# Tuning a nanobody against a YlbF family regulator

The target was a YlbF family regulator from Clostridia: MNYDALRALEQSLRDSREVLEYKRLKELVEENETTRALIKEHKRLQMLVQMSSMAGQRVPEEEMQRFQQISSLLYAGTDTSRYLVAEMRLQQVMADIYNAINQASGLSLELPGLS

The starting binder was a nanobody (VHH): QVQLQESGGGLVQAGGSLRLSCAASGNTFFINPNGWYRQAPGKEREFVAGISLVLTGYADSVKGRFTISRDNAKNTVYLQMNSLKPEDTAVYYCAAKDFKTLKTYWGQGTQVTVSS

Computed backbone of the complex, before any changes:
């Protein structure tokens, strides 16, 4: 296996607008402790929703309301809103890379934590 | 206003294949089609398949026969249905979640009928 292409992808990703903007905004918004805590809980709830969707299960109403309240707060802030959008864009780039690798290999990998 | 458009349903013989598509249109940045559900007459709507960024999940009854996939550029989700059985006969619904609010959007449904 020749890993030159992997090193090139790593460098391209490291220099990409998506990674640079995500890292800049992450550093900016995480300077505030309260904002950092809200972002952490928002990410936990997003994971809960994604895992429930994969299992065809409903998210408890209390968790839905909590997510909606935190999401409303974060999207009301200019920097926190930009951070969440930047994170989503980077996640889409990472998903595209992962899916391309899976198609090329024909191997179907299941990540830990999916149940 | 977000709209989900399903296509690809129809009548097929048992053992055959169909490919369903669902595209989102409108203000779609936060709203991504991410799953398929189905409802047979007299039954509750049931989960068939879901896709997130890198993960997929299937109902036990369709594992190994159905494959969900997504084209991010077209904001479209697909369901490849192989080795179809009469038990797969149902209206198939596309689902999308707004990741900002968690509101679920549903398509109008597309009929799949599998005859013996």
């Amino acid at each position: 296996m020749n890993y030159d292409a992997l090193r090139a992808l790593e460098q391209s990703l490291r220099d990409s607008r998506e990674v640079l903007e995500y890292k800049r905004l992450k550093e900016l918004v995480e300077e505030n402790e309260t904002t950092r805590a809200l972002i952490k809980e928002h990410k936990r709830l997003q994971m809960l929703v994604q895992m429930s969707s994969m299992a065809g299960q409903r998210v408890p109403e209390e968790e839905m309301q909590r997510f909606q309240q935190i999401s409303s707060l974060l999207y009301a802030g200019t920097d926190t809103s930009r951070y969440l959008v930047a994170e989503m864009r980077l996640q889409q780039v990472m998903a595209d890379i992962y899916n391309a690798i899976n198609q090329a290999s024909g191997l179907s990998l299941e990540l830990p934590g999916l149940s | 206003q977000v709209q989900l458009q399903e296509s690809g349903g129809g009548l097929v013989q048992a053992g055959g294949s169909l490919r369903l598509s669902c595209a989102a249109s409108g203000n779609t940045f936060f709203i991504n089609p991410n799953g398929w559900y189905r409802q047979a007459p007299g039954k509750e709507r049931e989960f068939v398949a879901g896709i997130s960024l890198v993960l997929t999940g299937y109902a036990d009854s369709v594992k190994g026969r159905f494959t969900i996939s997504r084209d991010n550029a077209k904001n479209t989700v697909y369901l490849q249905m192989n080795s179809l059985k009469p038990e797969d006969t149902a209206v198939y619904y596309c689902a999308a979640k707004d990741f900002k609010t968690l509101k679920t959007y549903w398509g109008q449904g597309t009929q799949v009928t599998v005859s013996s």

The site was mostly helical, mixing hydrophobic target residues such as V49, M54, F67, Y75 and M88 with glutamines such as Q50, Q68 and Q91. Numbering runs sequentially along each chain, not by an antibody scheme.

All structures and binding effects here were computed, not measured. Each round mutated the best design so far, the incumbent.

## Round 1: K97F

In the binder's CDR3 loop, K97 rested against target V49. Predicted binding after K97F was stronger, making this the incumbent.

The phenylalanine kept V49 and added target M64, while backbone hydrogen bonds shifted elsewhere. A nonpolar ring probably suited this greasy patch better than a charged lysine.

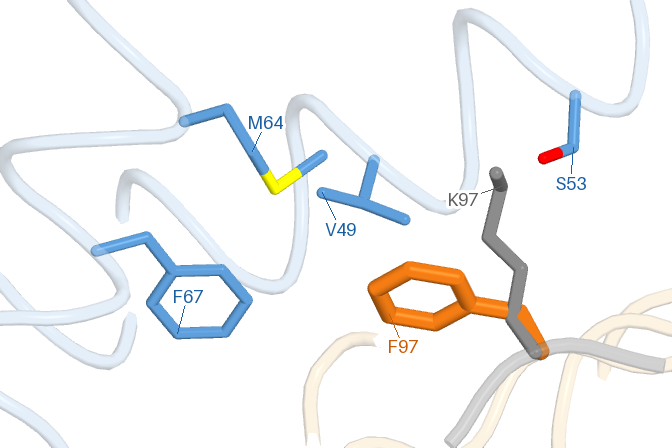
K97F beside target V49, M64 and F67, with the old side chain gray, the new one orange and target residues blue. These views use one predicted model apiece and draw its polar contacts as dashes; the discussion ignores those that don't recur across predictions.

## Round 2: F99H

F99 in CDR3 touched target Q46, V49, Q50, F67 and M88. The prediction was that F99H would render the binder less potent at binding, so the incumbent stayed.

Of those partners, histidine retained only M88. Its smaller, more polar ring likely filled the space less well.

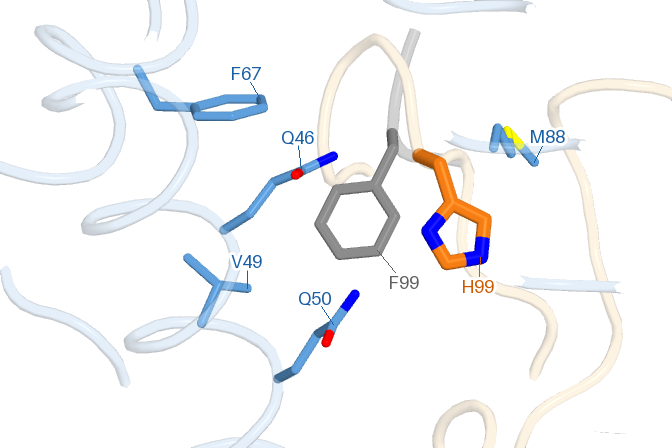
F99H with target Q46, V49, Q50, F67 and M88.

## Round 3: L102E

CDR3's L102 lay against target F67 and Q68. Introducing L102E gave far looser predicted binding, and leucine was kept.

The variant could not be placed reliably on the target. A negative charge beside aromatic F67 was a plausible cause.

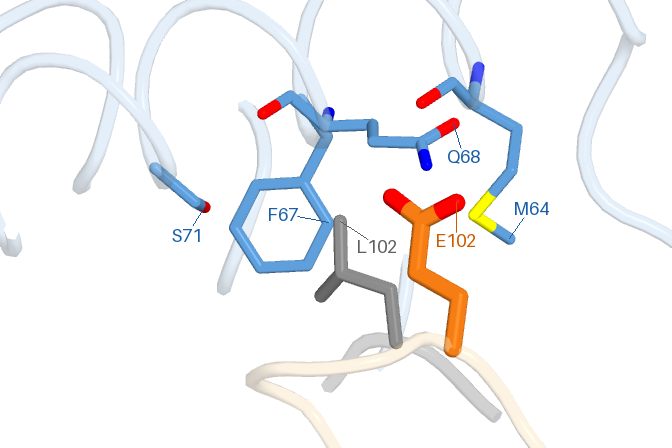
L102E near target F67 and Q68.

## Round 4: F29R

In CDR1, F29 contacted target V85, M88, R89 and Q92, with a backbone hydrogen bond to Q92. The modelled effect of F29R was a looser hold, and it was dropped.

No dependable binding geometry emerged. Arginine may have been a poor match for hydrophobic neighbors and the positive target R89.

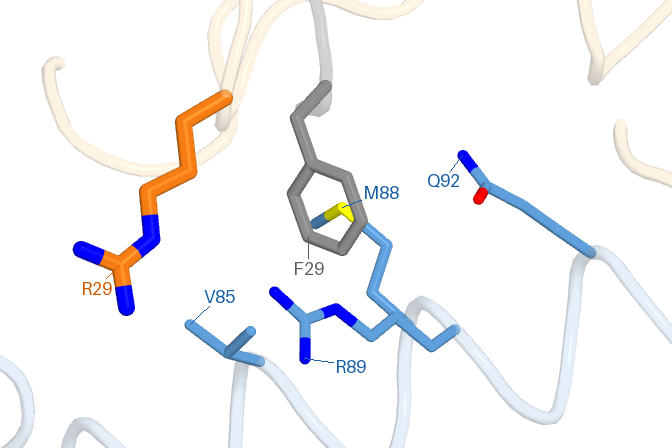
F29R with target V85, M88, R89 and Q92.

## Round 5: K100V

K100 in CDR3 leaned on target Y75. Computed binding after K100V was much weaker, so lysine stayed.

The modelled complex was too uncertain to interpret. Perhaps short, branched valine could not lie along the tyrosine ring as lysine's long chain can.

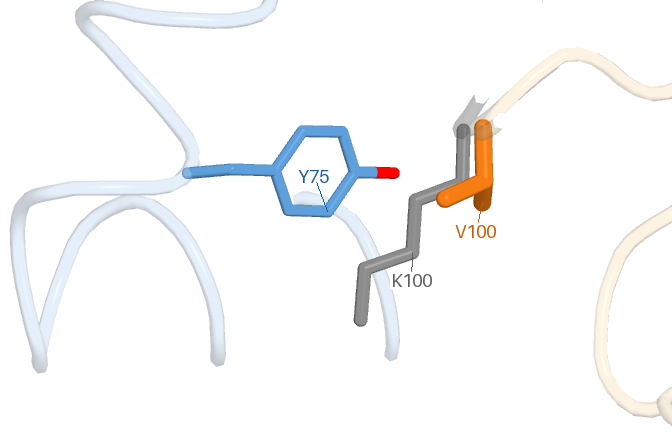
K100V beside target Y75.

## Round 6: L53Y

CDR2's L53 touched target Q91 and A95. L53Y was predicted to make the nanobody a more potent binder, and it joined the incumbent.

Tyrosine kept both contacts, reached target Q92 and hydrogen-bonded to Q91. A ring with a polar tip seemed well matched to this glutamine-rich stretch.

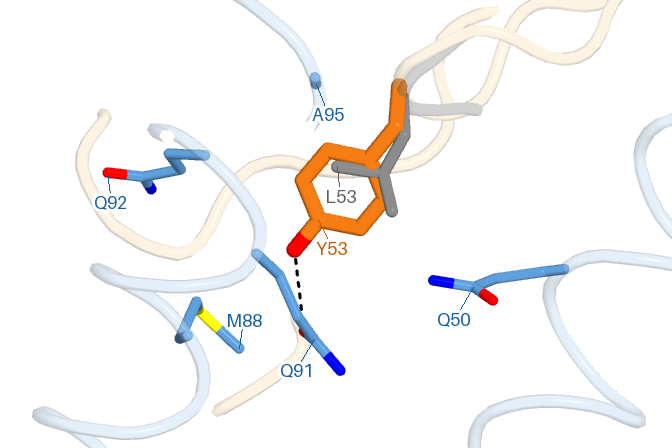
L53Y with target Q91, Q92 and A95.

## Round 7: F30V

F30 in CDR1 spanned target Y75, V85 and M88. With F30V introduced, modelled binding was far looser, and the incumbent stood.

Valine reached only M88, and neighboring binder F29 lost its packing against target M88 and Q92. The larger ring apparently helped seat this part of the loop.

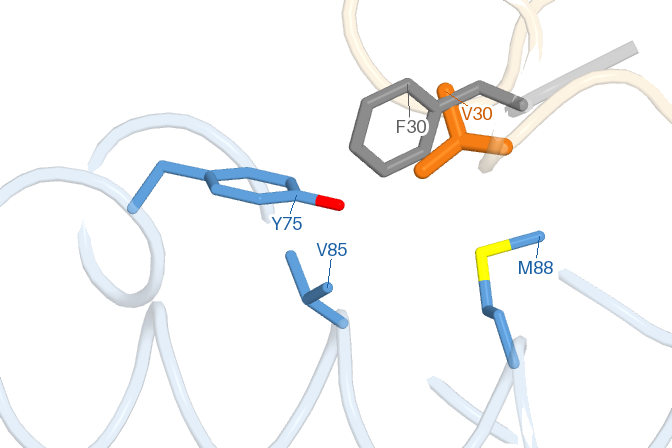
F30V with target Y75, V85 and M88.

## Round 8: S52Y

S52 in CDR2 sat against target Q50 and M54. Changing it to tyrosine loosened the predicted hold greatly, so serine remained.

The ring added target M47, but binder Y53 lost its hydrogen bond to target Q91, and binder P33 left target S53. In this design, making room for tyrosine may have cost more than it returned.

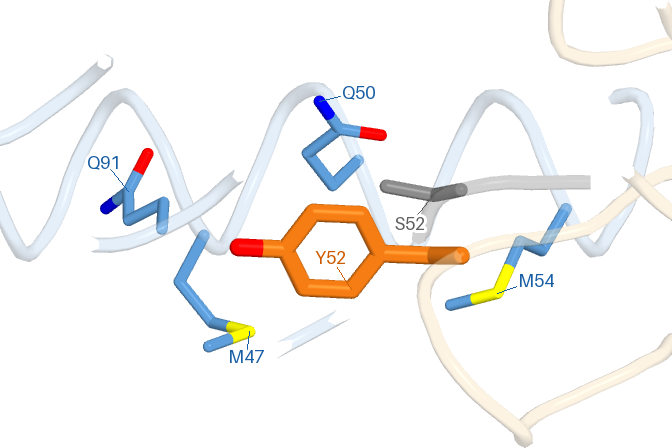
S52Y with target M47, Q50, M54 and Q91.

## Round 9: V54I and G57S

Within CDR2, V54 touched target A95 and Y98, while G57 grazed target M54. Expected binding after V54I and G57S was weaker, and neither was kept.

Isoleucine had the same partners as valine, serine hydrogen-bonded to the backbone of target M54, and binder S52 lost its packing against target Q50. These contacts did not clearly explain the result.

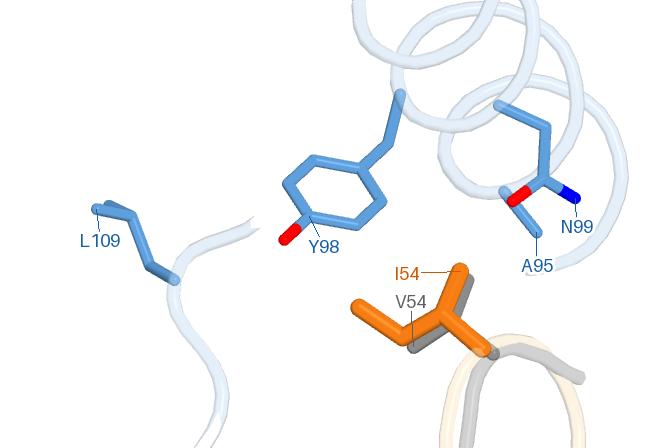
V54I near target A95 and Y98.

## Round 10: G50D

CDR2's G50 made only glancing contact with target M54. G50D rendered the binder far less potent in predicted binding and was discarded.

No trustworthy pose was found. There may have been too little room for a charged side chain where glycine had none.

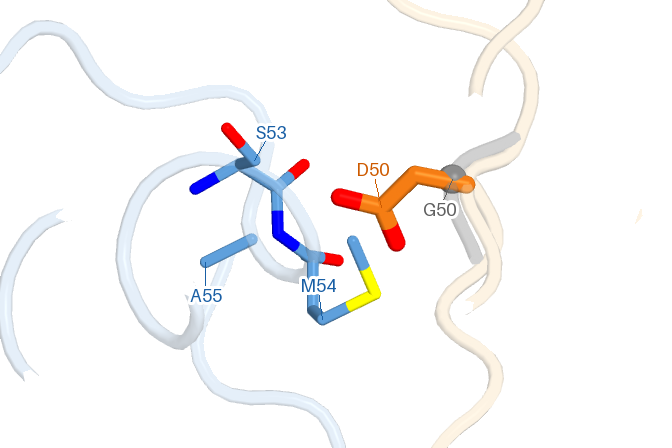
G50D, overlaid on the earlier design's pose, with target S53, M54 and A55.

## Round 11: F29D

Binder F29 still lay across target V85, M88, R89 and Q92. Introducing F29D produced much looser computed binding, leaving the incumbent in place.

Aspartate merely brushed M88 and Q92. With both charges now disfavored, the position seemed to need a broad nonpolar surface.

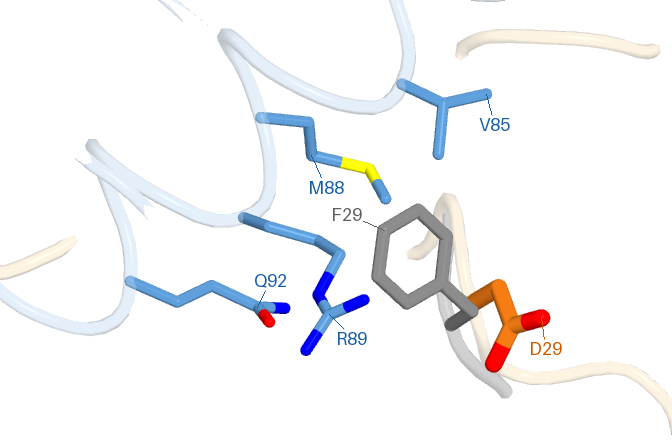
F29D with target V85, M88, R89 and Q92.

## Round 12: P33L and L102P

P33 in CDR1 touched target S53 and M54, and L102 in CDR3 touched target F67 and Q68. The joint effect of P33L and L102P was a tighter predicted hold, and both were carried forward.

L33 traded target M54 for V49, while P102 kept leucine's partners. Binder F97 gained target F67, and binder K100 regained a backbone hydrogen bond to target S71. Leucine may have improved hydrophobic packing, or proline may have steadied CDR3, but neither was tested alone.

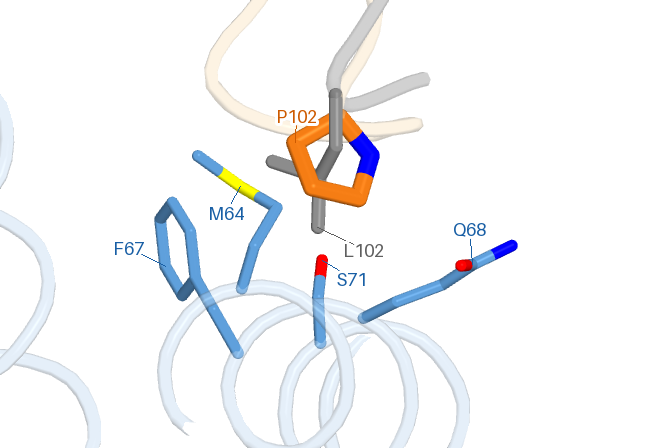
L102P with target F67, Q68 and S71.

## Round 13: S52Y

In the updated incumbent, binder S52 hydrogen-bonded to target Q50. Predicted binding after S52Y was about the same, and the mutation was not adopted.

Tyrosine replaced that bond with packing against target Q50 and M54, while binder N72 lost its hydrogen bond to target D96. Gains and losses may have cancelled. The contrast with round 8 suggested that the ring's cost depended on the surrounding design.

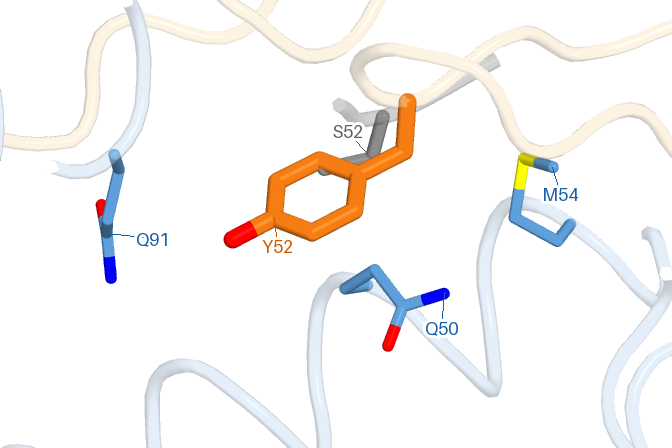
S52Y with target Q50, M54 and Q91.

## Round 14: L33W and T101H

Binder L33 contacted target V49 and S53, and T101 in CDR3 skimmed target Q68. Together, L33W and T101H were predicted to make binding far less potent, and both were dropped.

Tryptophan touched target S53 and M54 but missed V49, while histidine found no consistent partner. The bulky indole may have fitted poorly, though either mutation could have been responsible.

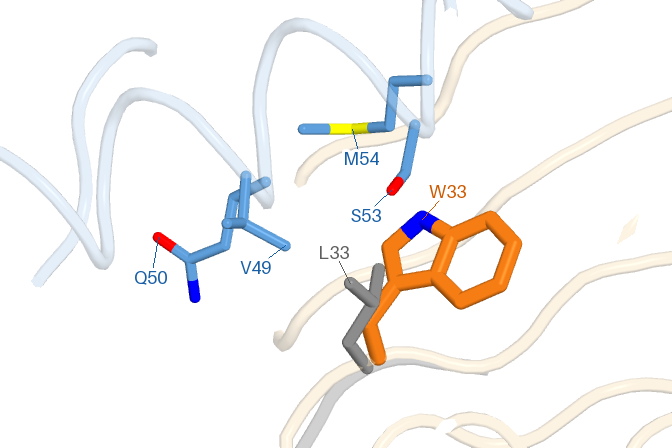
L33W with target V49, S53 and M54.

## Round 15: T56F and F97Y

CDR2's T56 lightly touched target M54, L109, E110 and L111, while binder F97 nestled against target V49, M64 and F67. Introducing T56F and F97Y led to far looser modelled binding, so the incumbent remained.

F56 only grazed M54, and Y97 made no stable target contact. A hydroxyl may have been unwelcome in the hydrophobic patch, although T56F could also have contributed.

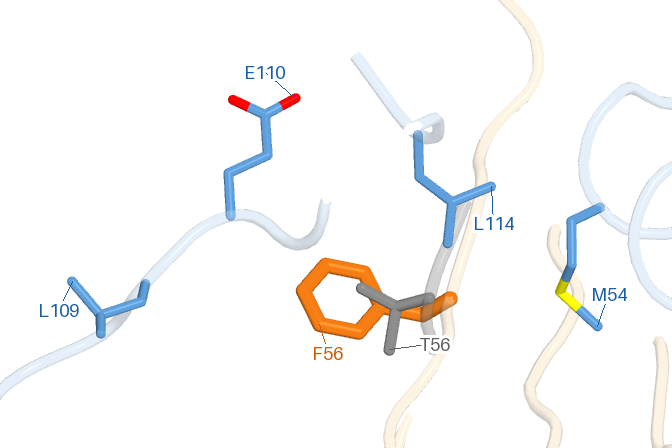
T56F near target M54, L109 and E110.

## Round 16: F29L and F99Y

Binder F29 covered target V85, M88 and R89, and binder F99 met target Q46, V49, Q50 and F67. The computed effect of F29L with F99Y was a much looser hold, and the pair was rejected.

Leucine scarcely reached M88, while tyrosine settled against target H42, Q46 and M88. Two aromatic anchors appeared to be disturbed, with their separate costs unknown.

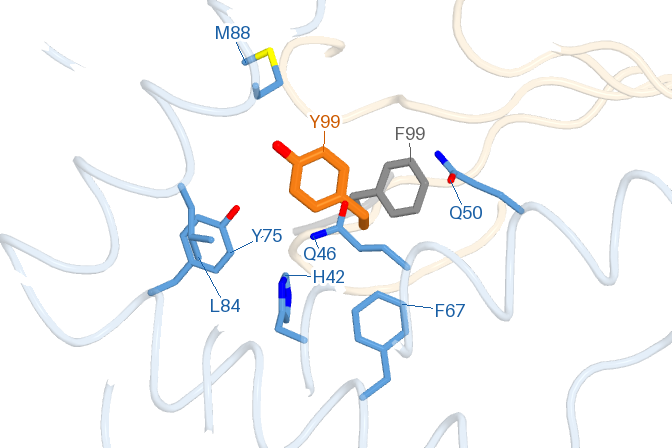
F99Y with target H42, Q46, F67 and M88.

## What this target wants

The best design came from round 12 and carried P33L, L53Y, K97F and L102P: QVQLQESGGGLVQAGGSLRLSCAASGNTFFINLNGWYRQAPGKEREFVAGISYVLTGYADSVKGRFTISRDNAKNTVYLQMNSLKPEDTAVYYCAAFDFKTPKTYWGQGTQVTVSS

It was predicted to bind far better than the starting nanobody, with a confidently modelled interface.

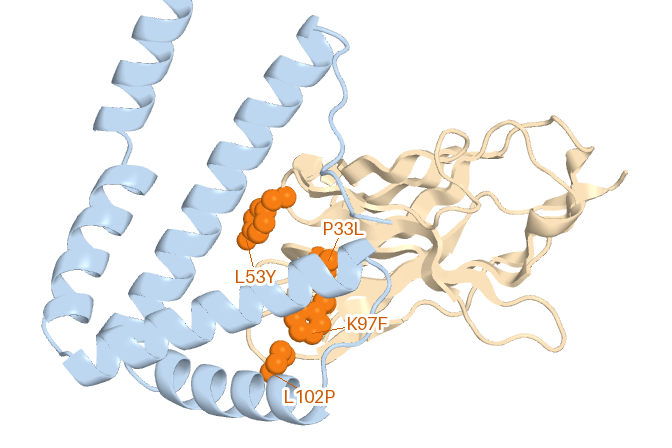
The final complex, with the target pale blue, the binder pale orange and side chains that differ from the start as orange spheres.

The predictions favored an interface carried by four binder phenylalanines: F29 and F30 around target V85 and M88, and F97 and F99 around target V49 and F67. At the polar margin, they favored binder Y53, which both packed and hydrogen-bonded against target Q91. They also preferred the long chain of binder K100 beside target Y75, and binder L33 and P102 as a pair.

By the same predictions, the changes to avoid in the binder were charge at 29, acids at 50 or 102, valine at 30 or 100, and histidine at 99. Tyrosine at 52 was neutral at best, and at 97 or 99 it fared poorly, though only in double mutants. Overall, the models favored nonpolar rings on the hydrophobic patches and polar groups where a partner was within reach.